# A nanobody on a bacterial RNase A-like domain: changes at the interface

The target is a CdiA-CT RNase A domain-containing protein from Alphaproteobacteria; the sequence shown may be one domain of it. The binder is a nanobody, a single antibody domain that meets its target mainly through its variable loops, CDR1 to CDR3. Both the structures and the verdicts on binding here are computed, the verdicts resting on how good each predicted interface looks; nothing has been measured.

Target sequence: MMERVRKSQWGNLLAHGGLQRDVSFDSRESANDLVNRTLEINAQRVDEVAPGEKDRAYFTTRFGYRTGREAYITKDGVMYMRNTYGVAIYIVRDRRSSRGYHVQSAFPYNEGD

Starting nanobody: QVQLVESGGGLVQPGGSLRLSCAASGFTGRINAMGWYRQAPGKQRELVARFVDDDDTDYADSVKGRFTISGDNAKNTVYLQMNSLKPEDTAVYYCNALQPLRGERGIIIHYWGQGTQVTVSS

The predicted pose of the binder on its target:
């Protein structure tokens, strides 16, 4: 079950006392499909931003199948890989877009962990 | 150095109110989201409320209309006002913070508090 994962770069984020997760979809094609499905499922939240009046929205959806992978680091520095079964999306109002918003970030995600 | 400090839990009668606070300290950079999860004995931890970038809130269906999340970005603090409390709200309430990330391939950092007990009992 546990696989050793290369230690990920912490970059400029301070993760002291936090659980770092390095997340990825399997491919660009899978990411596009999952993002579109997640937007469709959360159409009400999307509509709050465009044509609604909110500047942004963040929402998550759990799927009955794997959405991607995450690597996380325990306090002892041990890295583990596990599958994700959710997707998180952050959208922002964007009058330049024909849809009226753009996806600021989207990632596979296990909410609550 | 990084800390999330919950306060405001306790024992309350059904129909009562409590206000939880969670203050974040020791962070560098922006915290994009803060929120509350809860875990009752024998159950999985579940989202209660989340507050994102001063503008977006999300609630579990079981608490809508009774609980209100709010935040003070100047203090990196989030509050949970809990009204009309019921015995099924009994749980350990955990504060959570999420720091900035890049969606296509990025680093997500979660911080958890130690939890504060809320008990709703006659």
């Amino acid at each position: 079950m546990m696989e050793r994962v290369r230690k990920s770069q912490w970059g400029n984020l301070l993760a002291h006392g936090g659980l770092q997760r390095d997340v990825s979809f399997d491919s660009r094609e899978s990411a596009n499909d999952l993002v579109n499905r997640t937007l469709e499922i959360n159409a009400q939240r999307v509509d709050e931003v465009a044509p609604g009046e909110k500047d942004r929205a963040y929402f998550t959806t759990r799927f009955g199948y794997r959405t991607g992978r995450e690597a996380y680091i325990t306090k002892d520095g041990v890295m583990y890989m596990r599958n994700t079964y959710g997707v998180a999306i952050y959208i922002v109002r964007d009058r330049r877009s024909s849809r009226g918003y753009h996806v600021q970030s989207a990632f596979p995600y296990n909410e609550g962990d | 150095q990084v800390q999330l400090v919950e306060s405001g839990g306790g024992l309350v009668q059904p129909g009562g109110s409590l206000r939880l606070s969670c203050a974040a300290s020791g962070f560098t950079g922006r915290i994009n989201a803060m929120g509350w999860y809860r875990q009752a004995p024998g159950k999985q931890r579940e989202l209660v409320a989340r507050f994102v970038d001063d503008d977006d809130t999300d609630y579990a269906d079981s608490v809508k209309g009774r609980f209100t999340i709010s935040g003070d970005n100047a203090k990196n603090t989030v509050y949970l006002q809990m009204n009309s409390l019921k015995p099924e709200d009994t749980a350990v309430y955990y504060c959570n913070a999420l720091q900035p990330l890049r969606g296509e391939r990025g680093i997500i950092i979660h911080y958890w508090g130690q939890g504060t007990q809320v008990t709703v009992s006659s």

Residues are numbered sequentially along each chain, not by an antibody scheme.

## The site

The nanobody's CDR3 lies along a target strand, residues 19 to 23. Binder Gly106, Ile108 and His110 form backbone-to-backbone hydrogen bonds with target Val23, Arg21 and Leu19, while Ile107 and Ile109 rest against Gln20 and its neighbours.

CDR2 is acidic and faces a basic patch. Binder Asp56 forms salt bridges with target Arg45 and Lys54, and binder Asp53 and Asp55 sit by target Arg56. Between the two loops lies an aromatic area that includes target Tyr58, Tyr90 and Phe107. At the edge, binder Arg50 pairs with target Glu111, and binder Tyr37 hydrogen-bonds to the same residue.

Each variant below is compared with the incumbent, the best design so far.

## T57S/G103A/I107P/I108L

Relative to the incumbent, T57S/G103A/I107P/I108L is predicted to bind much worse. In the incumbent, Ile107 packs on target Leu13 and Gln20, and Ile108 both pairs with the backbone of Arg21 and covers Val23, Phe107 and Tyr109. Thr57 and Gly103 have only marginal contacts. The model cannot place the variant reliably, so its new contacts are unknown. Proline often disrupts strands, which may contribute, but the four changes are not separated. The incumbent stays.

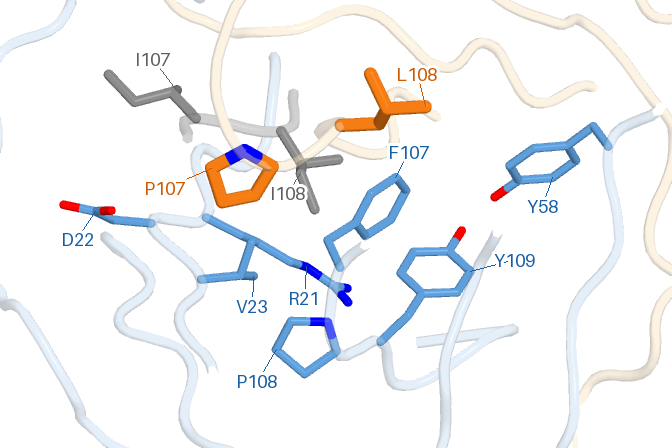
I107P and I108L, with the variant laid onto the earlier design's pose near target Arg21, Asp22, Val23, Tyr58, Phe107, Pro108 and Tyr109; old side chains are gray, new ones orange and target residues blue. Dashes in these pictures mark polar contacts in a single prediction; the text goes by what most predictions agree on, which may be fewer bonds.

## V52I

From what the model says, V52I likely diminishes binding. Val52, in CDR2, packs on target Tyr58. Isoleucine is just as greasy but one carbon larger, and the predicted pose is no longer dependable. A tight fit around this position could explain the loss, though no contacts are available to confirm it. The incumbent stays.

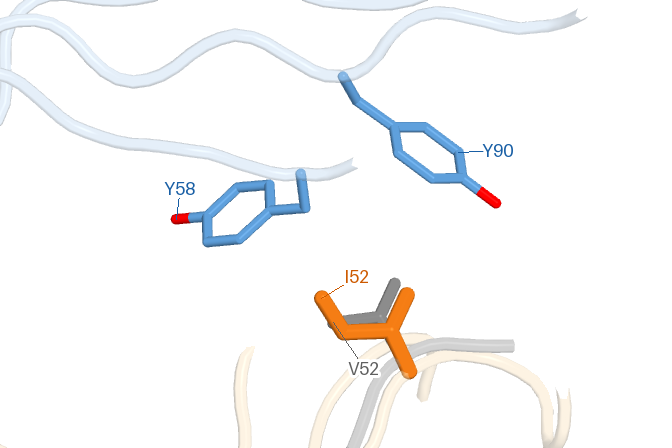
V52I in CDR2, beside target Tyr58 and Tyr90.

## I109Y/H110Q

The short version for I109Y/H110Q: likely better binding. Ile109 touches target Gly18 and Gln20; Tyr109 packs on His16 and Gln20 instead. At the next position, glutamine keeps histidine's backbone pairing with Leu19 and its hydrogen bond to target Tyr109, and adds one to the backbone of Asp113. The broader aromatic ring and the extra hydrogen bond plausibly both help, but the pair is not split. This variant becomes the incumbent.

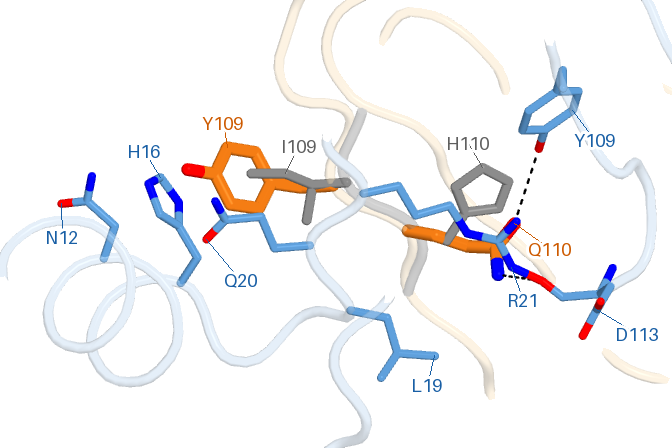
I109Y and H110Q in CDR3, with target Asn12, His16, Leu19, Gln20, Arg21, Tyr109 and Asp113.

## D53S

D53S likely makes the binder, relative to the incumbent, a much looser binder. Asp53, in CDR2, hydrogen-bonds to target Tyr90 through its side chain and to Arg56 through its backbone. Serine is still polar but carries no charge, and the model finds no reliable pose for it. Losing a negative charge beside Arg56 is a likely reason, and here a single change accounts for the whole drop. The incumbent stays.

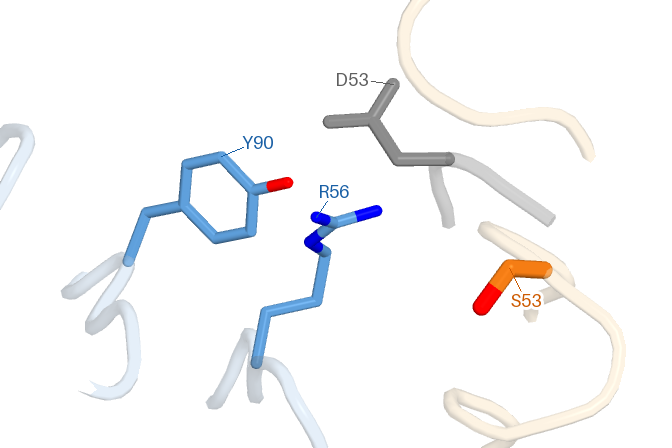
D53S, with the variant laid onto the earlier design's pose near target Arg56 and Tyr90.

## L101Y

Relative to the incumbent, L101Y is predicted to bind worse. Leu101, in CDR3, packs on target Tyr58, and its backbone hydrogen-bonds to Ser105. Tyr101 keeps no steady contact with the target, and binder Asp55 also loses its hydrogen bond to the backbone of Arg56. The larger, more polar ring apparently does not suit the space leucine fills. The incumbent stays.

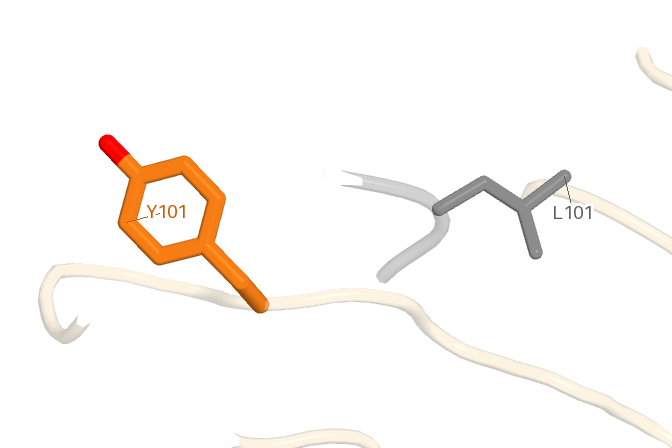
L101Y, with the old binder laid onto the new pose; no target residue is close enough to be drawn.

## L98N/E104D/I108G/Y109F

From what the model says, L98N/E104D/I108G/Y109F likely diminishes binding severely. Before the change, Ile108 covers target Val23 and Phe107 as well as pairing with Arg21, and Tyr109 packs on His16 and Gln20. Leu98 only grazes Tyr58 and Tyr109, and Glu104 has no steady contact. No dependable pose emerges for the variant. Glycine strips away the whole side chain at 108, a probable cost, yet the other changes may matter too. The incumbent stays.

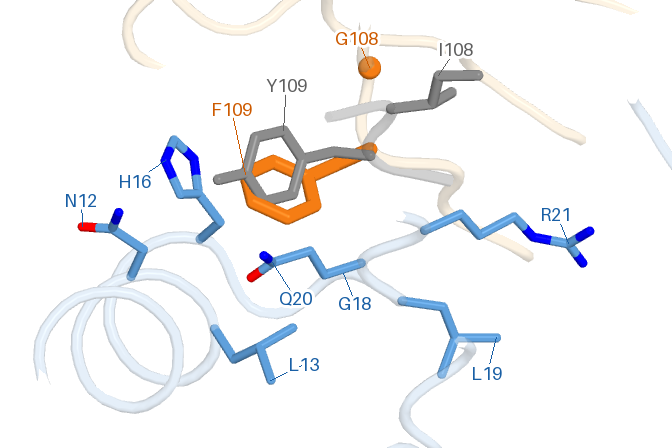
I108G and Y109F, with the variant laid onto the earlier design's pose near target Asn12, Leu13, His16, Gly18, Leu19, Gln20 and Arg21.

## V52F/Q110M

The short version for V52F/Q110M: likely much worse binding. Val52 now sits against both target Tyr58 and Tyr90, while Gln110 hydrogen-bonds to Tyr109 and to the backbone of Asp113 besides pairing with Leu19. The variant has no trustworthy pose. Phenylalanine is far bulkier than valine, and methionine cannot replace glutamine's side-chain hydrogen bonds; either could be responsible. The incumbent stays.

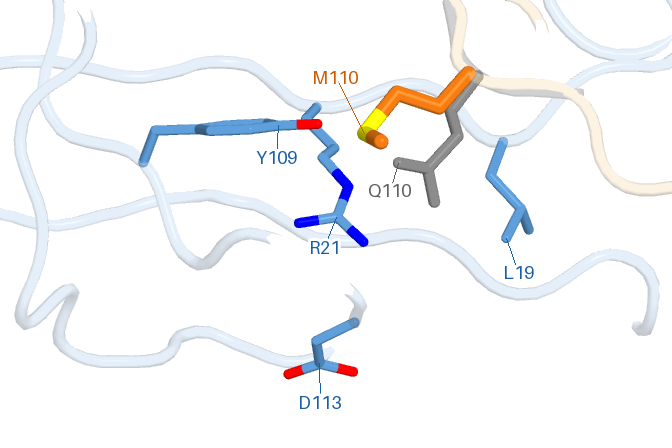
Q110M, with the variant laid onto the earlier design's pose near target Leu19, Arg21, Tyr109 and Asp113.

## P100I

P100I likely makes the binder, relative to the incumbent, a tighter binder. Pro100, in CDR3, has no steady contact with the target. Ile100 packs on Tyr58 and Phe107, putting a greasy side chain against the aromatic area, which probably explains the gain. Nearby, binder Asp55 now touches Lys54, and Gln110 exchanges its bond to the backbone of Asp113 for one to Arg21. Binder Arg30 comes close to target Arg56, a repulsive pairing that the gain evidently outweighs. This variant becomes the incumbent.

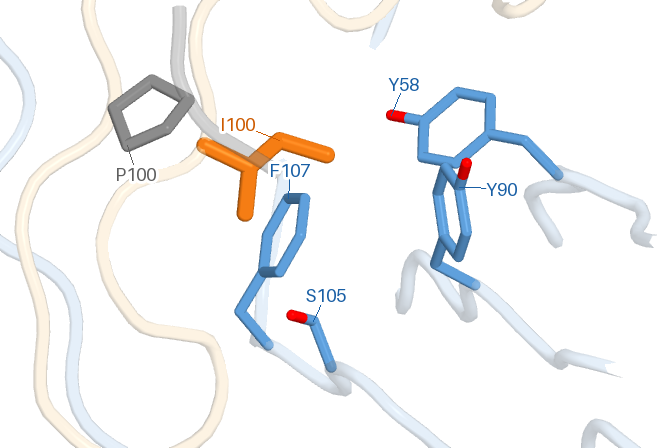
P100I in CDR3, with target Tyr58, Tyr90, Ser105 and Phe107.

## N32D

Relative to the incumbent, N32D is predicted to bind about the same. Asn32, in CDR1, has no steady contact, and Asp32 only grazes target Tyr90. Around it, binder Asp53 gains a salt bridge with Arg56 but gives up its hydrogen bond to Tyr90, and Val52 moves off Tyr90. These gains and losses may simply offset one another. The incumbent stays.

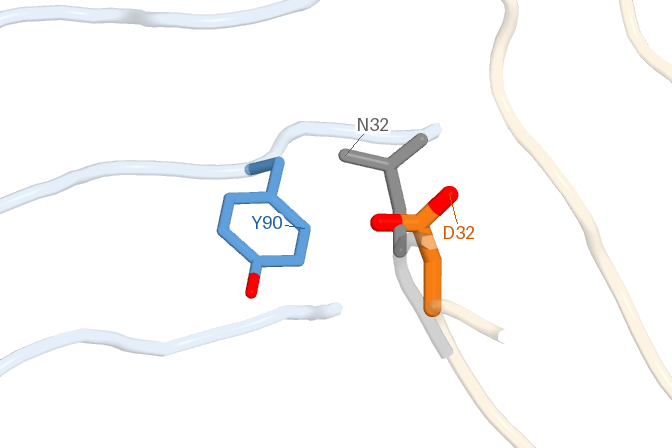
N32D in CDR1, beside target Tyr90.

## R30V/D58A

From what the model says, R30V/D58A likely diminishes binding. Arg30, in CDR1, sits near the like-charged Arg56 of the target, and valine removes that clash of charges. Asp58, at the end of CDR2, forms a salt bridge with target Arg45; alanine leaves nothing there. Losing the salt bridge is the likelier cause, although the two changes are not tested apart. The incumbent stays.

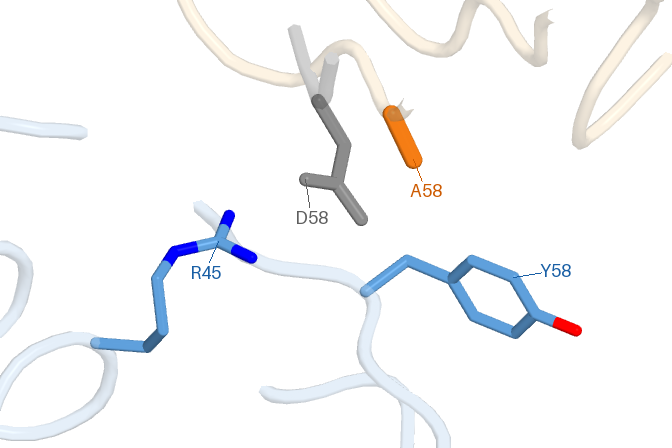
D58A in CDR2, with target Arg45 and Tyr58.

## D56F/T57I/G103L/Q110Y

The short version for D56F/T57I/G103L/Q110Y: likely much worse binding. Asp56 is a hub of CDR2: it holds target Arg45 and Lys54 by salt bridges, leans on Ala57 and hydrogen-bonds to the backbone of Tyr58. Gln110 hydrogen-bonds to Arg21 and Tyr109. Thr57 merely grazes the basic patch, and Gly103 has no steady contact. The variant cannot be placed with confidence. Phenylalanine cannot form salt bridges, so D56F is a plausible culprit, but not a proven one. The incumbent stays.

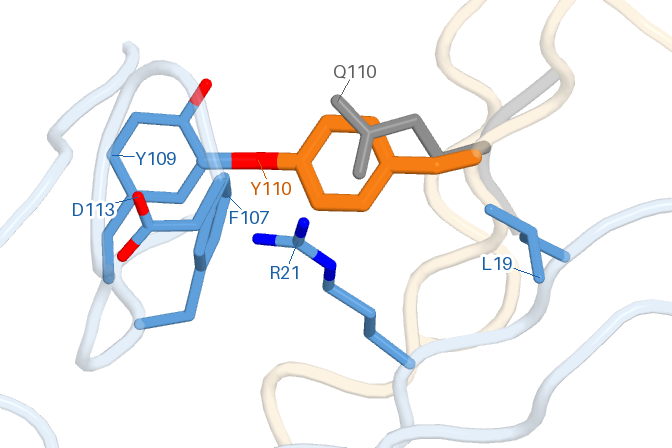
Q110Y in CDR3, with target Leu19, Arg21, Phe107, Tyr109 and Asp113.

## L98M

L98M likely makes the binder, relative to the incumbent, a tighter binder. Both leucine and methionine pack on target Tyr58 from the start of CDR3. The visible gains lie elsewhere: binder Ile108 reaches Arg21 with its side chain, and Gln110 packs on target Tyr109. Methionine's longer, more flexible side chain may let the loop settle better, though the contacts only hint at this. This variant becomes the incumbent.

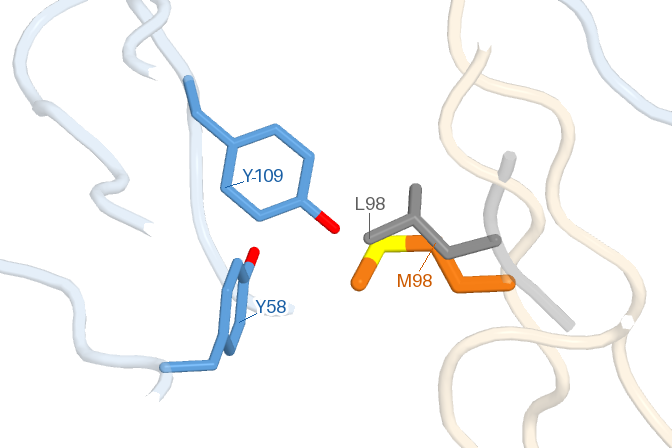
L98M in CDR3, with target Tyr58 and Tyr109.

## D55L/Y111R

Relative to the incumbent, D55L/Y111R is predicted to bind much worse. Asp55 hydrogen-bonds to the backbone of target Asp55 and Arg56, despite sitting near the like charge of that Asp55. Leu55 can only pack there. Tyr111, late in CDR3, covers His16 and Gly18 and hydrogen-bonds to His16; Arg111 keeps Gly18, bonds to the backbone of Gly17 and loses His16. Replacing an aromatic ring with a charged chain may hurt, but the pair leaves the blame open. The incumbent stays.

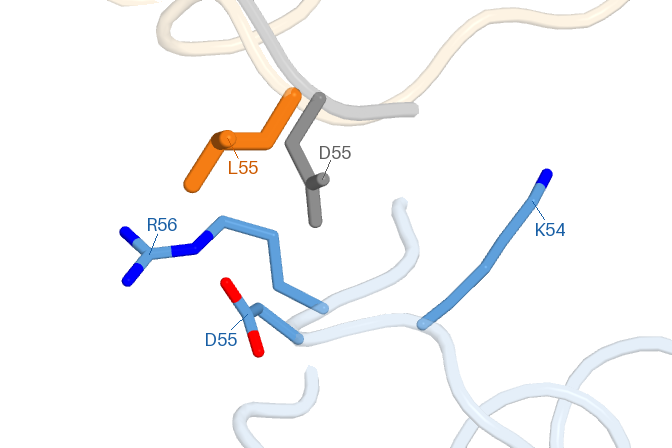
D55L in CDR2, with target Lys54, Asp55 and Arg56.

## T28H/D56E/I107L/Y109F

From what the model says, T28H/D56E/I107L/Y109F likely diminishes binding severely. Glu56 keeps both salt bridges, yet loses aspartate's contact with Ala57 and its hydrogen bond to the backbone of Tyr58. Phe109 lacks tyrosine's hydroxyl and loses the hydrogen bond to Asn12, packing on Leu13 and Gln20. Leu107 still rests on Gln20 and adds Asp22, while His28 drops a marginal contact with His16. The lost hydrogen bonds probably contribute, in shares that cannot be assigned. The incumbent stays.

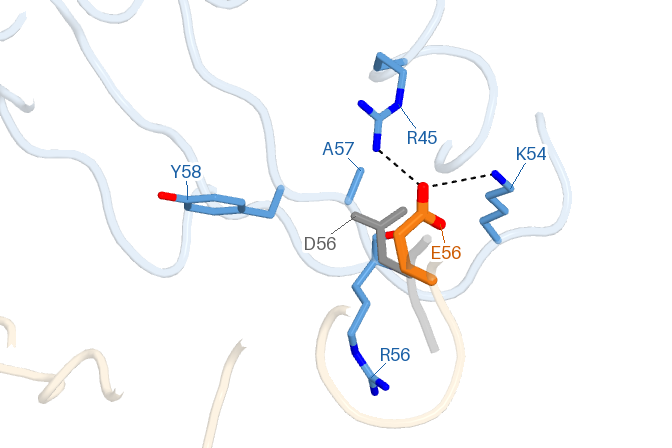
D56E in CDR2, with target Arg45, Lys54, Arg56, Ala57 and Tyr58.

## G106I

The short version for G106I: likely no change. Gly106 offers only its backbone, paired with target Val23. Ile106 keeps that pairing and packs on Val23 and Phe107. The contacts do not explain why this extra greasy surface brings no predicted gain. The incumbent stays, with glycine at 106.

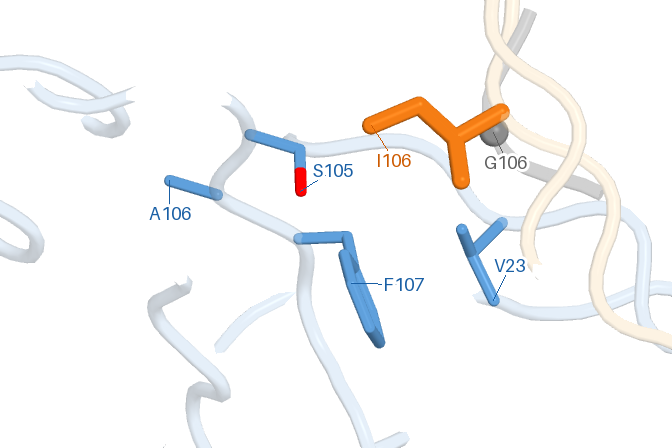
G106I in CDR3, with target Val23, Ser105, Ala106 and Phe107.

## D55T/G106I

D55T/G106I likely makes the binder, relative to the incumbent, neither tighter nor looser. Ile106 again pairs with Val23 and lies against Val23 and Phe107. Thr55 gives up aspartate's hydrogen bonds and barely grazes Arg56, but it also removes the negative charge facing target Asp55. Those two effects may cancel. The incumbent stays.

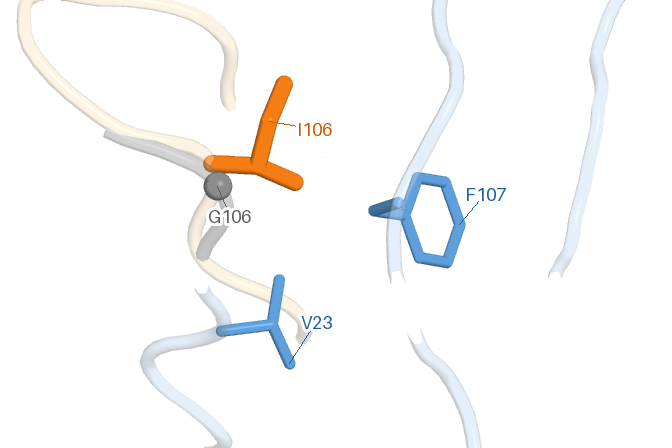
G106I, here combined with D55T, beside target Val23 and Phe107.

## A33I/D55T/G106I/Y111F

Relative to the incumbent, A33I/D55T/G106I/Y111F is predicted to bind more tightly. Ala33, in CDR1, has no steady contact; Ile33 packs on target Tyr58. Met98 moves off Tyr58 and onto Phe107 and Tyr109. Phe111 loses tyrosine's hydrogen bond to His16 but covers His16, Gly17 and Gly18. Ile106 touches Ser105 as well as Val23 and Phe107, and Thr55 has no steady contact. Because D55T/G106I alone is predicted to be neutral, the gain probably depends on A33I, Y111F or both, perhaps through added greasy contact. This variant becomes the incumbent.

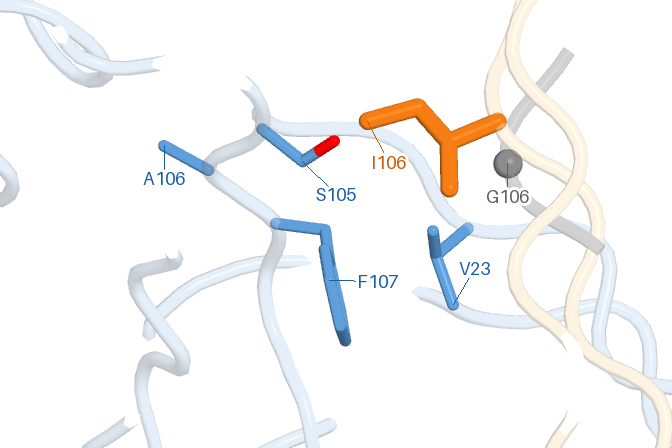
G106I, here combined with A33I, D55T and Y111F, with target Val23, Ser105, Ala106 and Phe107.

## The best design

The last variant is the overall best, predicted to bind far more tightly than the starting nanobody, with an interface modelled confidently.

Final nanobody: QVQLVESGGGLVQPGGSLRLSCAASGFTGRINIMGWYRQAPGKQRELVARFVDDTDTDYADSVKGRFTISGDNAKNTVYLQMNSLKPEDTAVYYCNAMQILRGERIIIYQFWGQGTQVTVSS

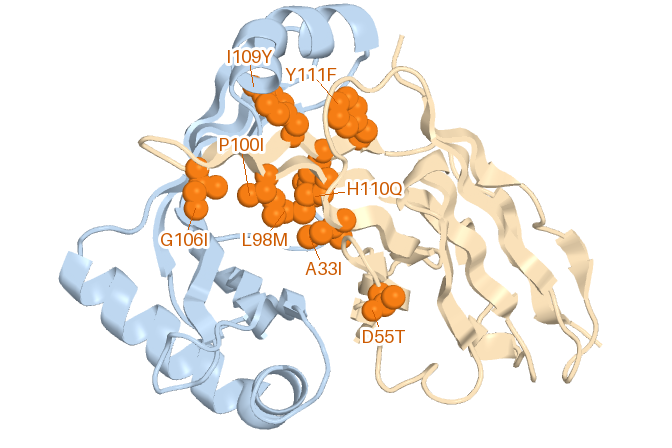
The whole final complex, with the target in pale blue, the binder in pale orange and the side chains that differ from the start as orange spheres.

## What this target wants from a binder

The predictions favor a CDR3 that runs along target residues 19 to 23, pairing backbones through positions 106, 108 and 110. Position 108 seems to want isoleucine; leucine and glycine appear there only in failing combinations. Position 110 suits glutamine, whose side chain also reaches Arg21 and Tyr109. Methionine and tyrosine fare badly there, though never alone. At 109, tyrosine is part of a predicted gain, while phenylalanine appears only in combinations that lose. Position 106 accepts either glycine or isoleucine.

The aromatic area around Tyr58 and Phe107 favors fitted, greasy side chains: isoleucine at 100, methionine at 98 and leucine at 101. Isoleucine at 33 looks promising but is untested alone. Size matters as much as grease, since even V52I is predicted to weaken binding; valine is the safer choice at 52.

The basic patch of Arg45, Lys54 and Arg56 calls for acid in CDR2. Aspartate at 53 has the clearest support, because serine alone brings a large predicted loss. Aspartate at 56 and 58 is also favored, with less certainty, as changes there always come with others. Position 55 is more forgiving: threonine is tolerated, while leucine appears only in a failing pair. At 111, an aromatic residue against His16 and Gly18 looks preferable to arginine, again on evidence from combinations.

The things to avoid, as far as the predictions go, are losing acid opposite the basic patch, adding bulk at 52, and putting a large polar ring at 101. Proline at 107 is also a poor bet, though it was tried only alongside other changes.